User: The target is an XRE family transcriptional regulator from Pseudomonadota.

Target sequence: MSPVSELQQCPQGNPSARSLLAKNLIRLRKGKKWSQEDLALECGLHRTFVAHVERQARNISIDNIERLATAFGVPVHVLLTPQGNRTVTS

Starting minibinder: SEAARRAVRRALDRLLDLFFRLMDGVKGDEADRVFEDFHEAVESVALDPNPDLEAARRRAERIYRRQEGLLPGESVRRIREAFEALLRALQQ

Predicted complex (target, then binder):
């Protein structure tokens, strides 16, 4: 229910955007059987940049999130959606 | 031309590996902005089929000043040297 949160008040039940991004990158990358280096090559980023994102070490721009989403062929929101899908529509 | 492309890739990898290693553990909003701004500046010149190397150098120079607030001077000098090596490789 938090589409974009700029607040420092992170509800205990909601993972941070960095955590969601990192978890989704790892999940999607492993689903394609890609190393971090394979993902980096696919999106034109450096492998260490990908490693920093997966470690949640950096706040990154929406443009770089789009590059990552494009590498997987998914919309940006997929990278920011909690694992286990949205159950709200059920 | 293949040898030139390999030289550019090596210089690019060396530069980015160095930069990201030196920035590792450097925290803060400006550190995050410098991290992305320098990465973008480097990729922009490396991926441009006809780069304006003087414009790239001027862009990098503005970012080095921001890096000096975050990193020791020796680290910024090493980053500058690696960037100049990338520019030399791009000249072929």

All structures and binding changes here are computed predictions, not laboratory measurements.

What does D32L+E40P do to the binder?

Expert: Binder D32 forms salt bridges with target R18 and R58, while binder E40 has no stable partner. Predicted affinity decreases. The mutant cannot be placed reliably on the target. Leucine removes a charge and proline may disrupt helix 2, so either could be responsible.

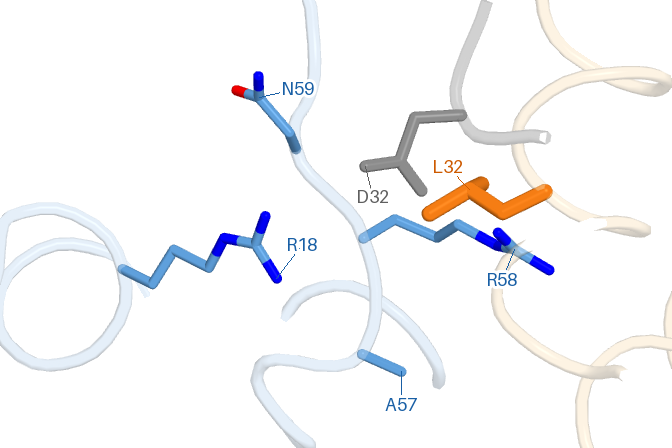
D32L overlaid on the earlier pose near target R18, A57, R58 and N59, with the old side chain gray, the new one orange and target residues blue. The close-ups each come from a single predicted structure, whose polar contacts are dashed; some don't hold up in repeat predictions, and the text doesn't count them.

User: What about E43M?

Expert: E43, on binder helix 2, pairs with target R67. Predicted affinity increases greatly, making this mutant the current lead. Methionine rests against target L45 and H46, a patch that probably suits a nonpolar side chain. Binder E40 takes over the R67 salt bridge, and binder D13 gains one with target R47.

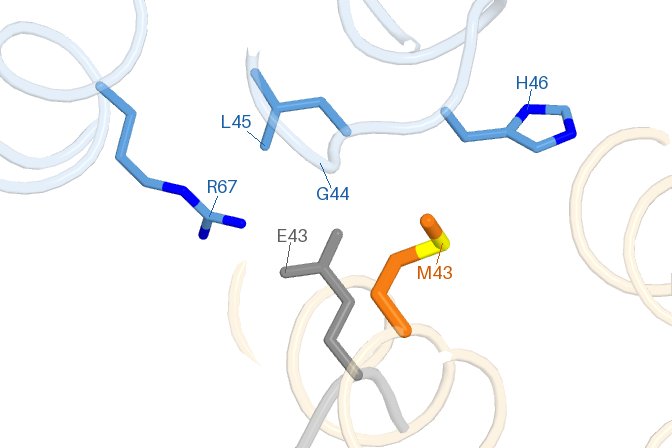
E43M beside target G44, L45, H46 and R67.

User: With M43 kept, how does F20Y+H39R fare?

Expert: Binder F20 lies against target T48, F49 and H52. Binder H39 touches target L45 and F49 and hydrogen-bonds to the H46 backbone. There is a large decrease in predicted affinity, and no dependable binding arrangement emerges. The added hydroxyl or the long, charged arginine may fit poorly.

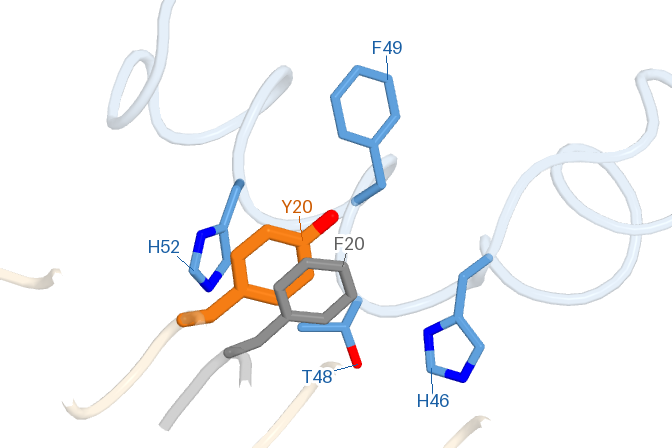
F20Y near target H46, T48, F49 and H52.

User: And E36D?

Expert: Binder E36 contacts target F49, I60 and S61, hydrogen-bonding to S61 and N64. Predicted affinity decreases sharply. Aspartate keeps only the I60 contact and the bond to the S61 backbone. The charge is the same, so shorter reach is the likely cause.

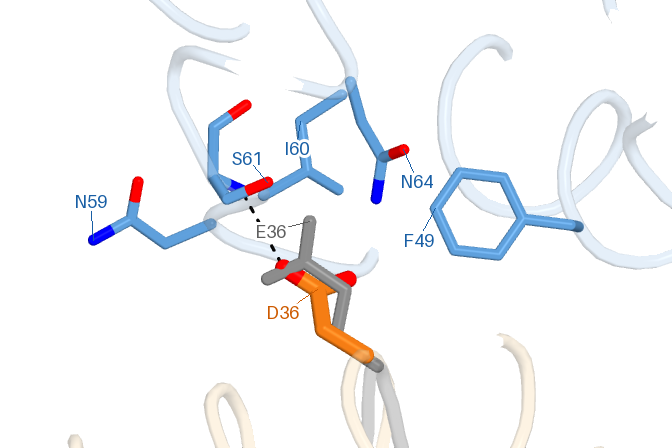
E36D among target F49, N59, I60, S61 and N64.

User: What happens with M23Y+H39N?

Expert: Binder M23 bonds to target R58 through its backbone, and binder H39 meets target L45, H46 and F49. Predicted affinity decreases substantially. Tyrosine preserves the backbone bond, but asparagine retains only F49. That points toward position 39, though neither mutation is tested alone.

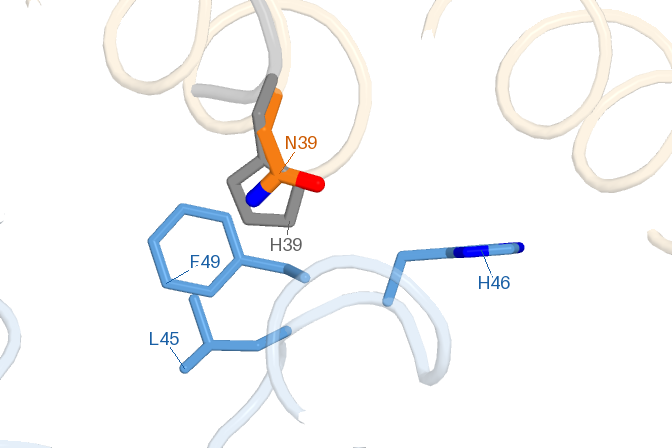
H39N with target L45, H46 and F49.

User: How about R9K+L16M?

Expert: On binder helix 1, R9 has no lasting contact and L16 touches target H46. Predicted affinity increases, and both mutations join the current lead. Lysine forms a salt bridge with target E37, while methionine stays against H46. The new charge pair, methionine's flexibility or both may help.

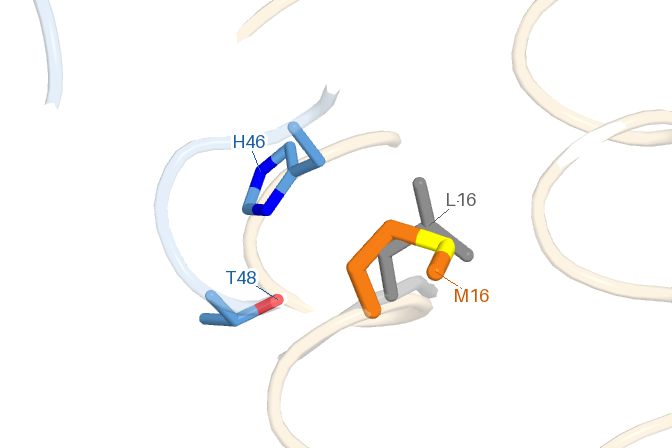
L16M beside target H46 and T48.

User: What does E36A do?

Expert: Binder E36 still hydrogen-bonds to target S61 and N64 and touches F49 and I60. Predicted affinity decreases steeply. Alanine sustains none of these contacts, suggesting that the site needs a long, polar side chain.

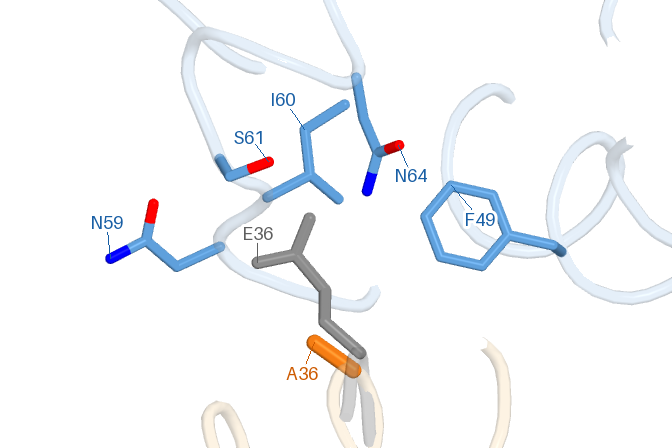
E36A facing target F49, N59, I60, S61 and N64.

User: And E40N?

Expert: Binder E40 has a salt bridge to target R67. Predicted affinity is essentially unchanged, so the current lead keeps glutamate. Asparagine hydrogen-bonds to target N64 instead, apparently an even trade.

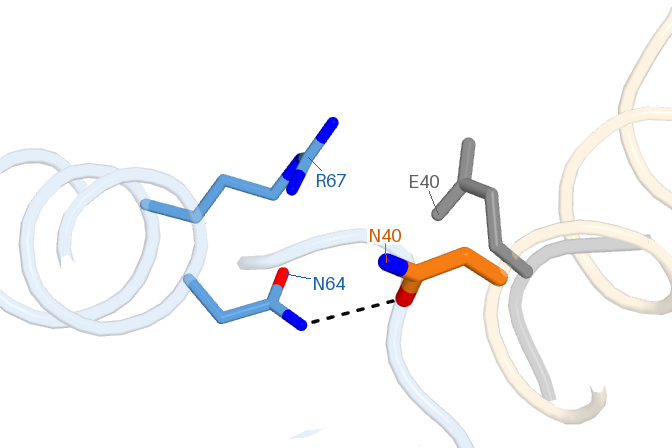
E40N with target N64 and R67.

User: What is the effect of D32P?

Expert: Binder D32 pairs with target R18 and R58 and lies against N59. The mutation brings a large decrease in predicted affinity. Proline only grazes N59, binder V26 loses its bond to R58, and binder F35 leaves target H52. Lost charge and a distorted helix could both contribute.

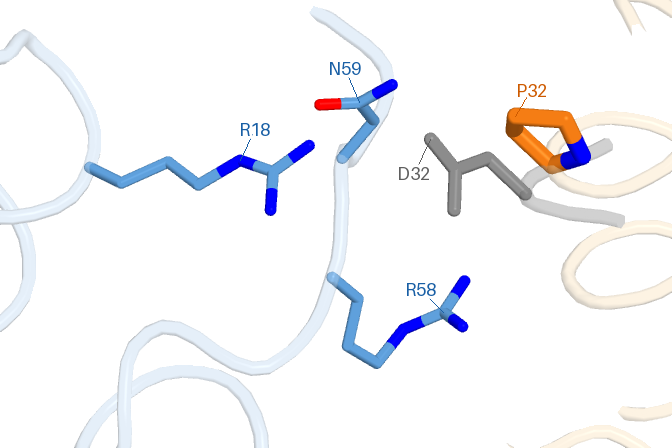
D32P near target R18, R58 and N59.

User: How does D13I compare?

Expert: Binder D13 hydrogen-bonds to target H46 in the current lead. Predicted affinity decreases greatly. Isoleucine's side chain cannot make that bond, but the mutant's placement is too uncertain to establish the cause.

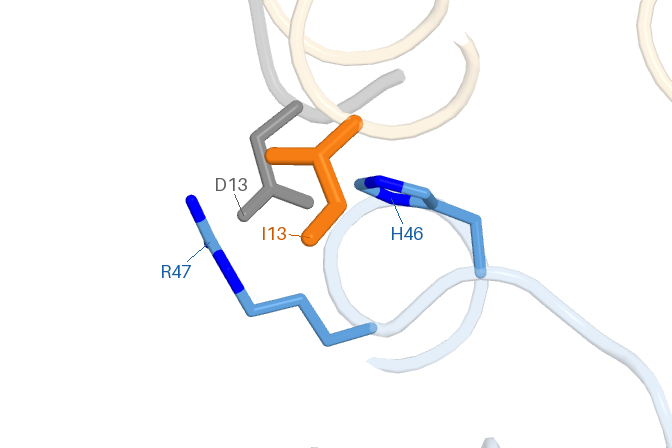
D13I beside target H46 and R47.

User: What about L12R+D17S?

Expert: Binder L12 touches target H46, and binder D17 pairs with target R47. Predicted affinity decreases markedly. Arginine still reaches H46, but serine has no stable partner, and binder K9 loses target E37. Both mutations make helix 1 more positive, which may be unfavorable near R47.

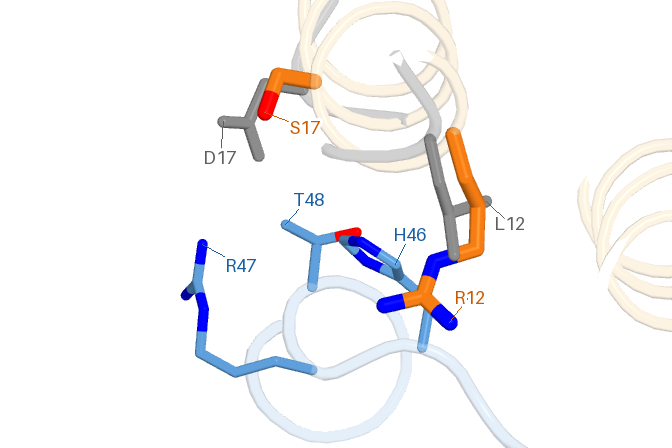
L12R+D17S near target H46, R47 and T48.

User: And D13N+F20I?

Expert: Binder D13 bonds to target H46, while binder F20 covers target T48, F49 and H52. Here predicted affinity decreases. Asparagine keeps the hydrogen bond, isoleucine loses F49, and binder D32 loses its salt bridge to target R18. Those losses may matter, but each mutation's share is unclear.

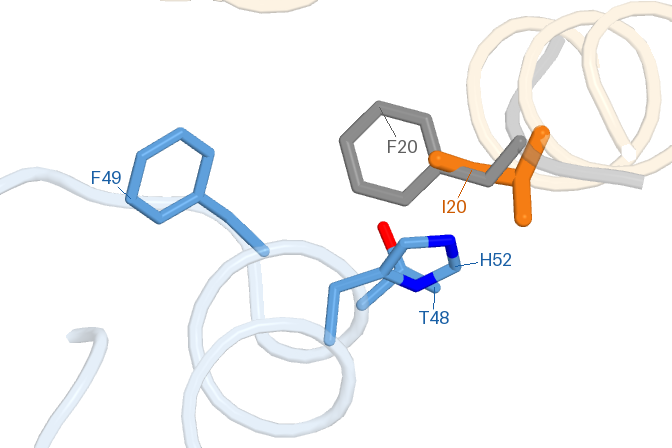
F20I with target T48, F49 and H52.

User: How does V26Y+E36Q fare?

Expert: V26, in a binder loop, bonds through its backbone to target R58, and binder E36 bonds to target S61 and N64. The pair decreases predicted affinity. Tyrosine keeps the backbone bond. Glutamine retains much of the network and adds a bond to the target N59 backbone, but loses the S61 side chain. Glutamate may suit that hydroxyl better, although tyrosine could also carry a cost.

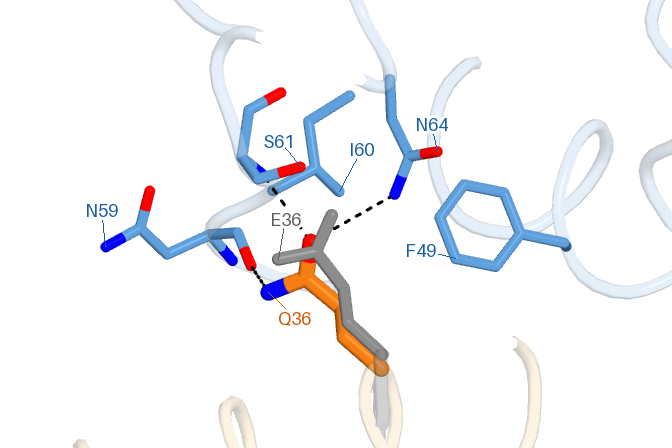
E36Q among target F49, N59, I60, S61 and N64.

User: What happens with A31M+D32N+E40I?

Expert: Binder A31 brushes target R58, binder D32 pairs with target R18 and R58, and binder E40 with target R67. Predicted affinity decreases sharply. Methionine finds no steady partner, asparagine just skims target N59, and isoleucine rests against R67. The backbone bonds from binder M23 and V26 to R58 also vanish. Losing the charge at 32 is a plausible cause, consistent with the other mutants there.

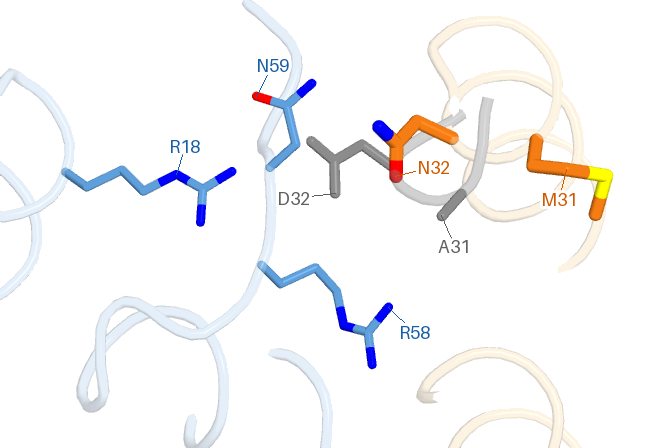
A31M+D32N near target R18, R58 and N59.

User: And M16N+E36F+E40Y?

Expert: Binder M16 touches target H46, while the two glutamates engage target S61, N64 and R67. Predicted affinity decreases heavily, with no trustworthy model of the complex. Removing E36's hydrogen bonds may be enough to explain this, given E36A.

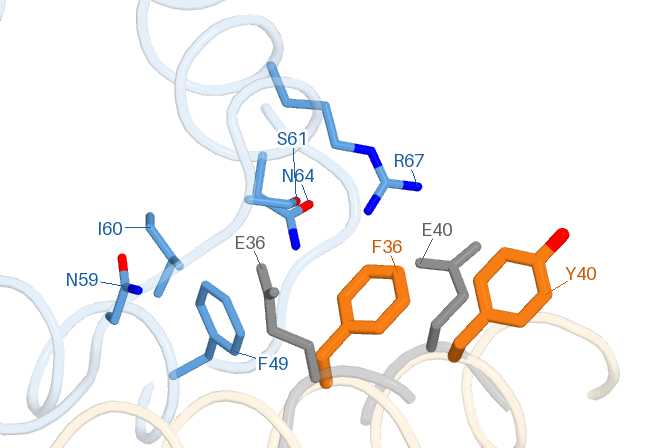
E36F+E40Y overlaid on the earlier pose, with target F49, N59, I60, S61, N64 and R67.

User: What about F20A+D24N+E40N?

Expert: Binder F20 contacts target T48, F49 and H52, binder D24 grazes target R58, and binder E40 pairs with target R67. Predicted affinity increases, and this mutant becomes the current lead. Alanine touches only T48, binder N24 has no stable partner, and binder N40 bonds to target N64. Binder H39 also gains packing against target H46. E40N alone is neutral, hinting that the other mutations matter, but the contacts do not clearly explain the gain.

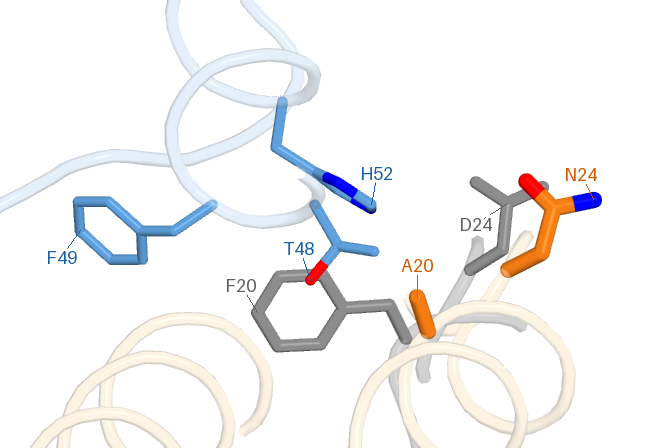
F20A+D24N with target T48, F49 and H52.

User: Which design is best overall?

Expert: The one carrying R9K+L16M+F20A+D24N+E40N+E43M. Its predicted affinity is far above the starting design's, and its interface is modelled with confidence.

Sequence: SEAARRAVKRALDRLMDLFARLMNGVKGDEADRVFEDFHNAVMSVALDPNPDLEAARRRAERIYRRQEGLLPGESVRRIREAFEALLRALQQ

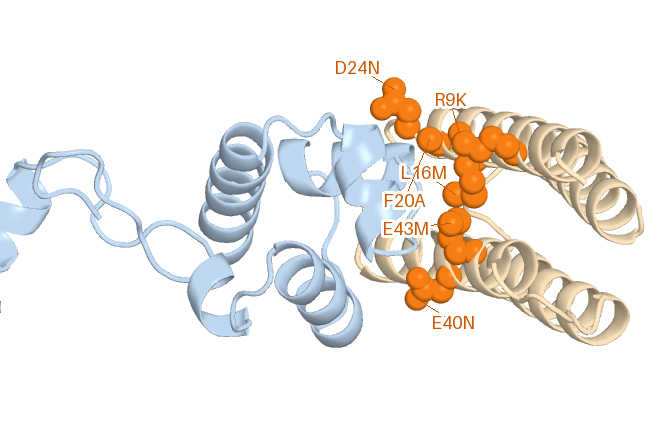
The final complex, with the target pale blue, the binder pale orange and side chains that differ from the start as orange spheres.

User: What does this target want from a binder?

Expert: On binder helix 2, the predictions favor aspartate at 32 for target R18 and R58, and glutamate at 36, long enough to bond with target S61 and N64. They also favor ring side chains, F35 and H39, against target F49, and nonpolar methionine at 43 against target L45 and H46. Position 40 accepts glutamate or asparagine.

On binder helix 1, the favored design surrounds target H46 with nonpolar L12 and M16 and polar D13, while binder K9 and D17 complement target E37 and R47. Position 20 need not be aromatic, at least alongside N24 and N40.

The predictions argue against shortening E36, putting proline in helix 2 or placing isoleucine at 13. With less certainty, because other changes accompany them, they also disfavor neutralizing D32, replacing H39 and adding positive charge near target R47.